Client: The target is the queuosine biosynthesis protein QueD from Cyanobacteriota: MTQPAPYRQVKPANTQFAKAAPVRIFEYEISAGFTRMHYNPPLWLDIHPHDFRVTLHLESPCYATDLYGVDMVEAENLLKLAIADLPPVVNDSPDCPDGTTEQLCEYFAKIQFPDPEIRIKTVKVYECPERATILRLF

The starting design is a 68-residue minibinder: NSSDENEPLDVDLEEVSEVLGGNPRAKQAFDAMLAESDQITRGYFDILLEMASEDQRERLRAIAERSQ

How does it sit on the target?

Consultant: Every structure and binding verdict here is predicted from a modelled interface, not measured. The binder rests on two of its helices. From helix 3, Arg25 lies against target Val89 and forms a salt bridge with target Asp92, while Gln28, Ala29 and Glu36 touch target Ile47, Met37 and Pro49, respectively. From helix 4, Tyr44 meets target Thr35 and Pro49, the binder's own Ile47 meets target Thr35 and Arg36, and Glu50 and Met51 rest on target Pro88. This is our working design until a variant improves on it.

Client: G21A changes a helix 2 glycine with no lasting target contact. Does it improve predicted binding?

Consultant: No, it is neither better nor worse. Alanine makes no lasting contact either, and the glycine stays.

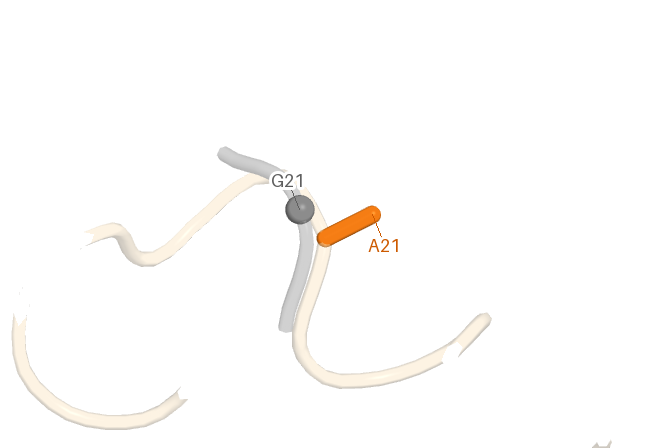
G21A, with the old side chain gray and the new one orange; target residues, blue in other close-ups, are too distant to appear. Each close-up shows one of several predicted models, with close polar atoms joined by dashes; a bond that most other predictions lack is treated as absent in the text.

Client: In E5L/I47M, binder Glu5 grazes target Thr35, and binder Ile47 touches target Thr35 and Arg36. Should we expect a downgrade?

Consultant: Yes, a large one, with no reliable bound pose. The longer, flexible methionine may fit poorly, but the two substitutions cannot be separated.

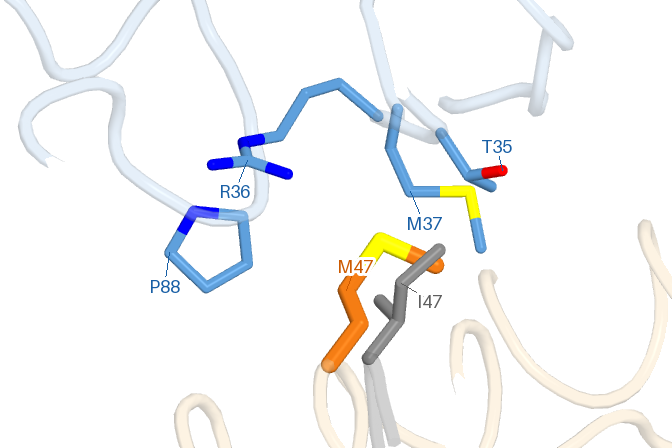
I47M beside target Thr35, Arg36, Met37 and Pro88.

Client: Binder Asn6, in helix 1, has no stable contact. How does N6F change predicted affinity?

Consultant: It holds steady, so the working design stands. Phenylalanine reaches target Gly33, Phe34 and Asp51. Binder Glu5 gains target Phe34 and a hydrogen bond to the target's Thr35 backbone, and binder Met33 replaces Ala29 against target Met37. Added contacts need not bring a net gain.

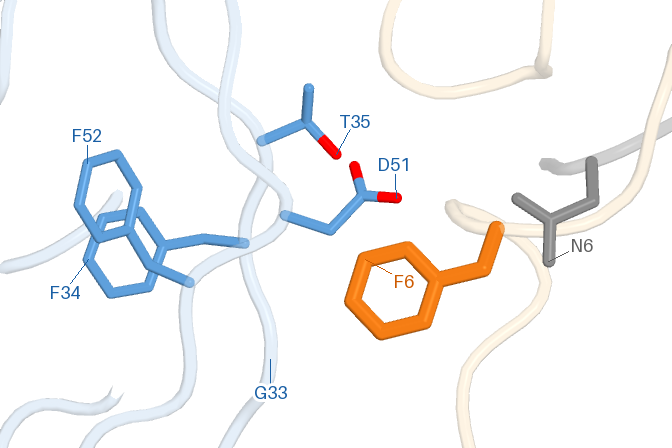
N6F beside target Gly33, Phe34 and Asp51.

Client: I47T alone replaces the binder isoleucine lying on target Thr35 and Arg36. Is the prediction stronger, weaker or unchanged?

Consultant: Much weaker, and the binder finds no convincing placement. Threonine keeps the branched shape but adds a hydroxyl, which suggests this spot needs a nonpolar side chain.

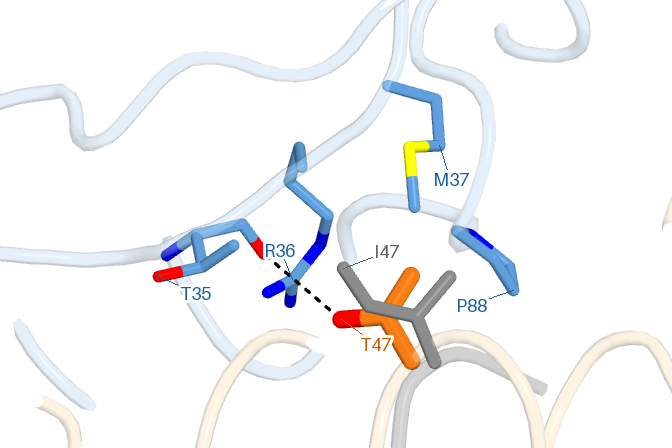
I47T beside target Thr35, Arg36, Met37 and Pro88.

Client: Binder Gln28 touches target Ile47. Is Q28T predicted to be the better binder?

Consultant: No, comparable, and it is not kept. Threonine holds the same contact, so glutamine's length seems unnecessary.

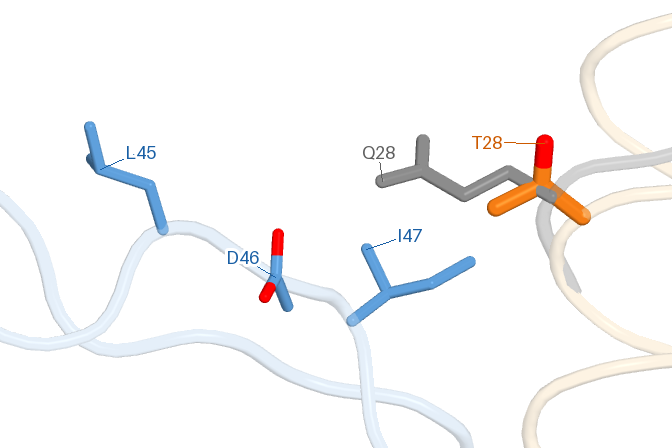
Q28T beside target Leu45, Asp46 and Ile47.

Client: Y44I/I47E changes two helix 4 residues that together cover target Thr35, Arg36 and Pro49. Does it damage predicted binding?

Consultant: It does, severely, leaving no dependable pose. A charge at binder position 47 is a plausible cause, given the threonine result, though losing the tyrosine may contribute.

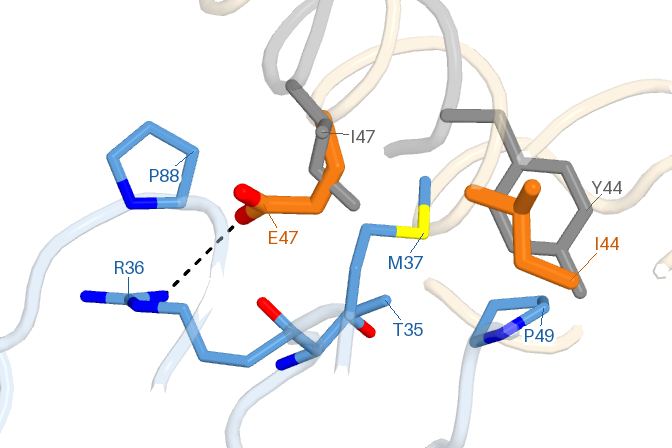
Y44I/I47E beside target Thr35, Arg36, Met37 and Pro49.

Client: I47V again changes the binder isoleucine on target Thr35 and Arg36. Is it a predicted improvement?

Consultant: Yes, and it becomes the working design. Valine touches target Thr35 and Met37, and binder Met33 gains target Pro49. Valine is shaped like threonine but nonpolar, and one carbon smaller than isoleucine, which may let the helices settle more snugly.

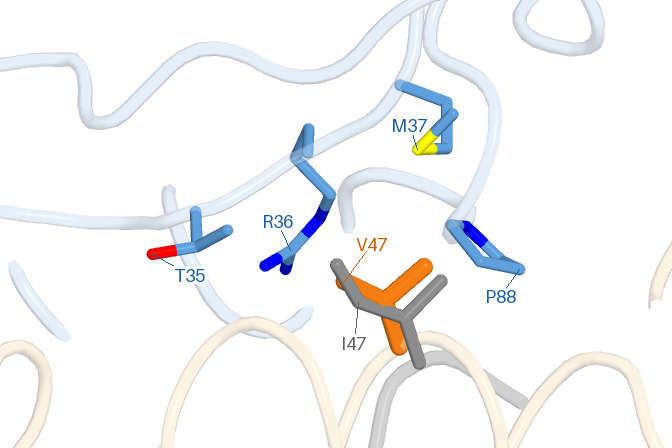
I47V beside target Thr35, Arg36, Met37 and Pro88.

Client: In helix 3, Ala32 brushes target Met37, Ile47, His48 and Pro49, and Met33 rests on that proline. Is A32S/M33S a predicted downgrade?

Consultant: Yes, a steep one. Binder Ser32 holds no contact and Ser33 only skims target Pro49. Other contacts shift: target Ile47 trades binder Gln28 for Arg25 and Ala29, binder Tyr44 trades target Thr35 for Met37, and binder Glu36 loses target Pro49. Small polar residues probably cover this largely nonpolar patch poorly, though neither can be blamed alone.

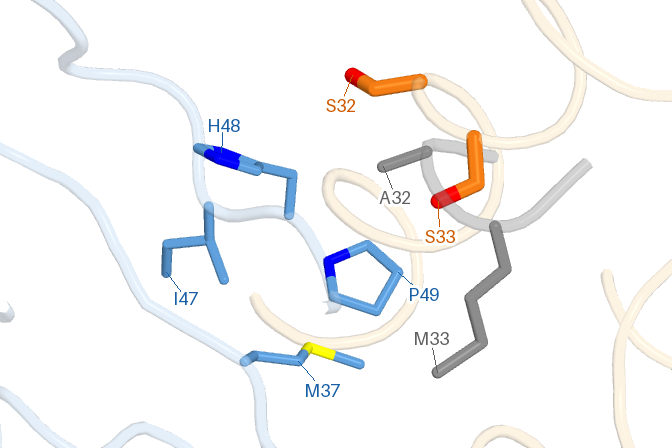
A32S/M33S beside target Met37, Ile47, His48 and Pro49.

Client: Binder Glu36 touches target Pro49, and binder Tyr44 touches target Thr35 and Pro49. What does E36R/Y44E do to predicted affinity?

Consultant: It rises, and both substitutions join the working design. Binder Arg36 keeps the proline contact and adds a salt bridge to target Asp51, while binder Glu44 hardly reaches the tyrosine's partners. A positive charge near that aspartate is the likely benefit, but no variant isolates it.

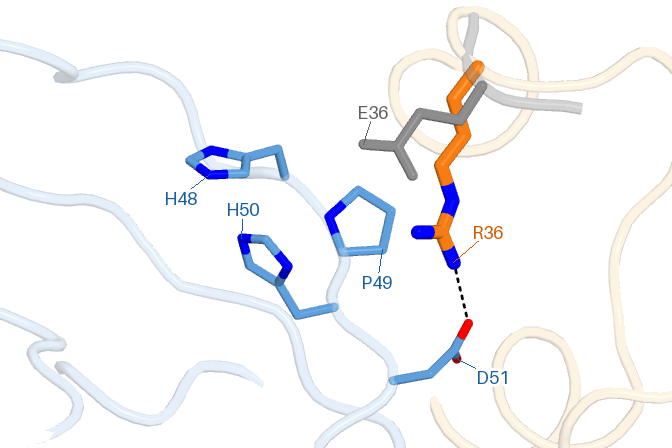
E36R beside target His48, Pro49, His50 and Asp51.

Client: Binder Glu5 now hydrogen-bonds to the backbone of target Thr35. Is E5T expected to bind more strongly, more weakly or the same?

Consultant: The same, so Glu5 stays. Threonine has no persistent contact, suggesting that the hydrogen bond adds little.

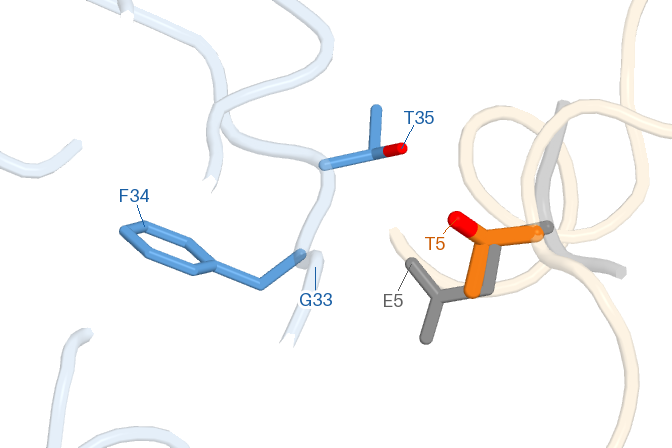
E5T beside target Gly33, Phe34 and Thr35.

Client: Binder Arg25 touches target Val89 and pairs with target Asp92, while binder Glu44 grazes target Thr35 and Pro49. Is R25N/E44Q predicted to bind better?

Consultant: No, far worse, with no trustworthy pose. Asparagine is short and neutral, so losing the salt bridge is the likelier cause, although the substitutions come together.

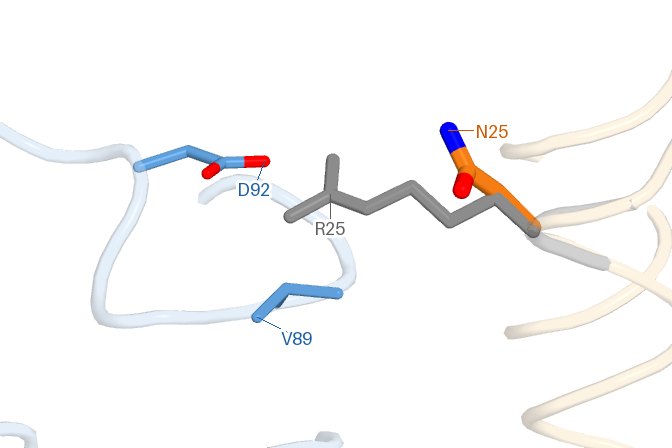
R25N beside target Val89 and Asp92.

Client: Binder Asn6 now touches target Asp51. Does N6F harm modelled binding in this working design?

Consultant: It doesn't; predicted binding improves, and Phe6 is kept. The ring lies against target Gly33, Phe34 and Asp51, plausibly burying more of the strand surface. These are the same partners as when N6F made no difference, so they don't explain the gain by themselves. The intervening substitutions may let the ring's packing count.

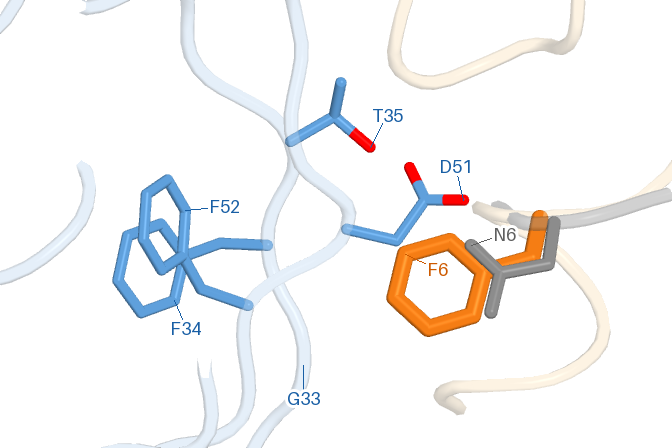
N6F beside target Gly33, Phe34, Asp51 and Phe52.

Client: Binder Glu65, in helix 5, has no regular target partner. Does E65A improve predicted binding?

Consultant: No, it comes out level and is set aside. Alanine also stays clear of the target.

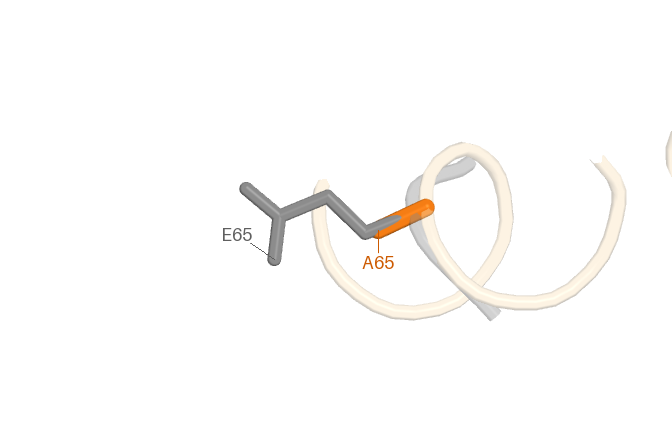
E65A, with no target residue near enough to show.

Client: Binder Glu7, in a loop, and Glu14, in helix 2, lack stable contacts. Should E7A/E14D count as a downgrade?

Consultant: No, it is predicted to be a lateral move and is not adopted. Neither new residue engages the target.

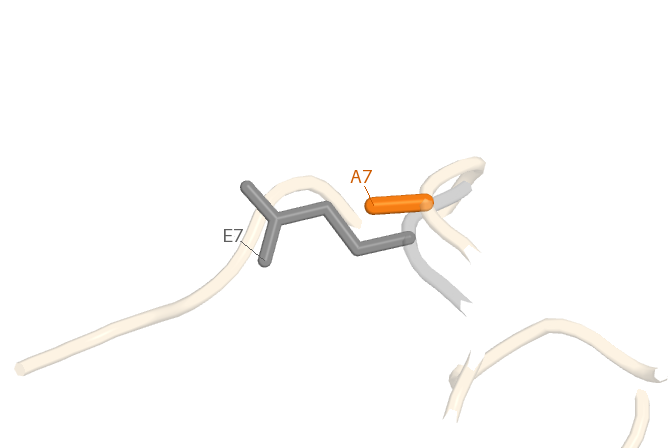
E7A, with no target residue near enough to show.

Client: Binder Val47 sits on target Thr35 and Met37, and binder Met51 on target Pro88. How does predicted affinity respond to V47L/M51F?

Consultant: It falls sharply. Leucine adds target Arg36 and Pro88, and phenylalanine adds target Met37 and Val89. However, binder Arg25, Ala29 and Met33 lose their packing against target Val89, Met37 and Pro49, respectively. The combined bulk on helix 4 may prop helix 3 away.

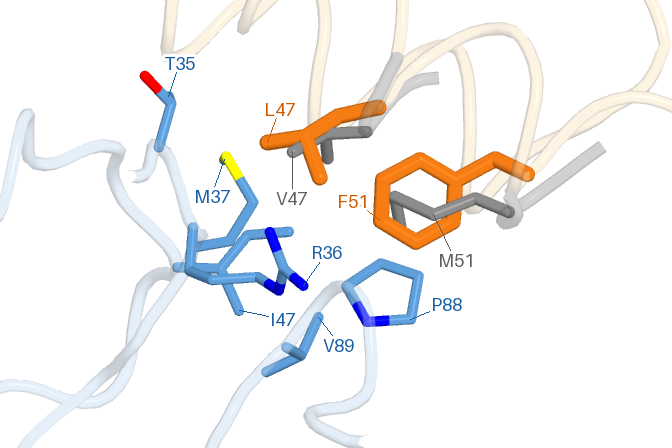
V47L/M51F beside target Thr35, Met37, Pro88 and Val89.

Client: Binder Ser53, in a loop, and Gln56, in helix 5, hold no target contact. Where does S53D/Q56E fall: stronger, weaker or no change?

Consultant: No predicted change, and it is not kept. The added negative charges find no target partner.

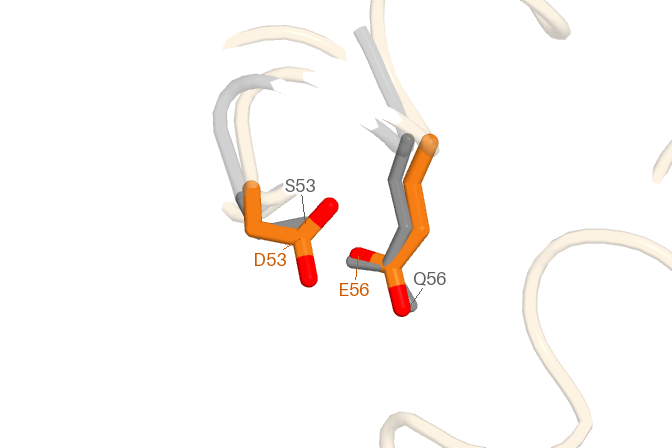
S53D/Q56E, with no target residue near enough to show.

Client: Binder Ala29 lies against target Met37. Is A29Y predicted to be the better binder?

Consultant: No, much worse, and no credible complex emerges. There is probably no room for a tyrosine ring where the methyl group fits.

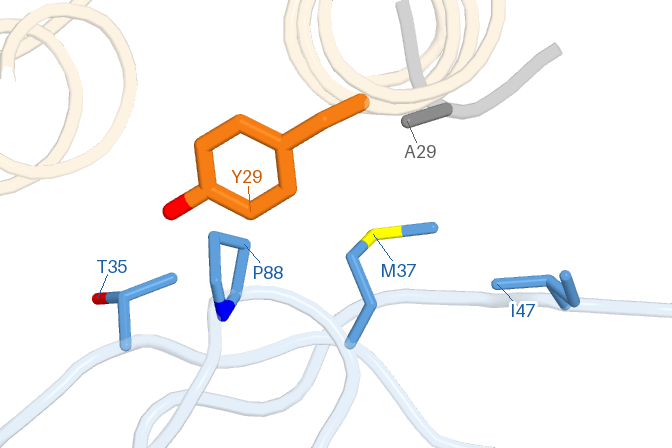
A29Y beside target Thr35, Met37, Ile47 and Pro88.

Client: Which design is best overall?

Consultant: The one carrying N6F/E36R/Y44E/I47V, which has a confidently modelled interface and is predicted to bind far better than the start: NSSDEFEPLDVDLEEVSEVLGGNPRAKQAFDAMLARSDQITRGEFDVLLEMASEDQRERLRAIAERSQ

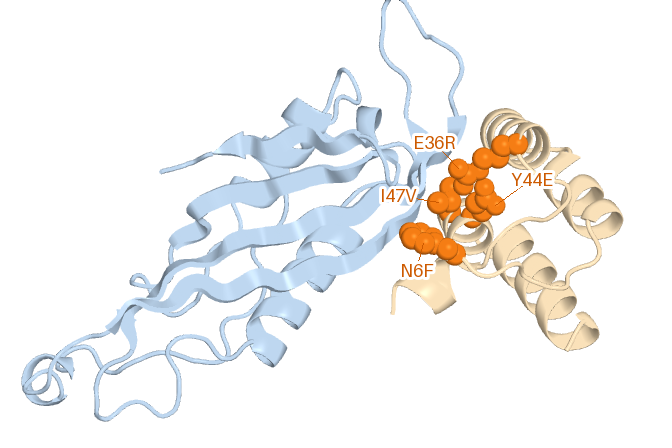
The final complex, with the target pale blue, the binder pale orange and the substituted side chains as orange spheres.

Client: What does this target want from a binder?

Consultant: The predictions favor a close-fitting nonpolar center, with binder Val47 on target Thr35 and Met37, a small Ala29 on that same methionine, and probably Met33 and Met51 on target Pro49 and Pro88. Around it, they favor designs with arginines at binder positions 25 and 36, facing target Asp92 and Asp51, though both inferences rest on paired substitutions. In that setting, an aromatic ring at binder position 6 helps beside target Gly33 and Phe34.

They disfavor polar residues at binder position 47, bulk at 29, serines at 32 and 33 together, and enlarging 47 and 51 together. The substitutions away from the interface make little predicted difference, and extra contacts are worth judging by what they displace.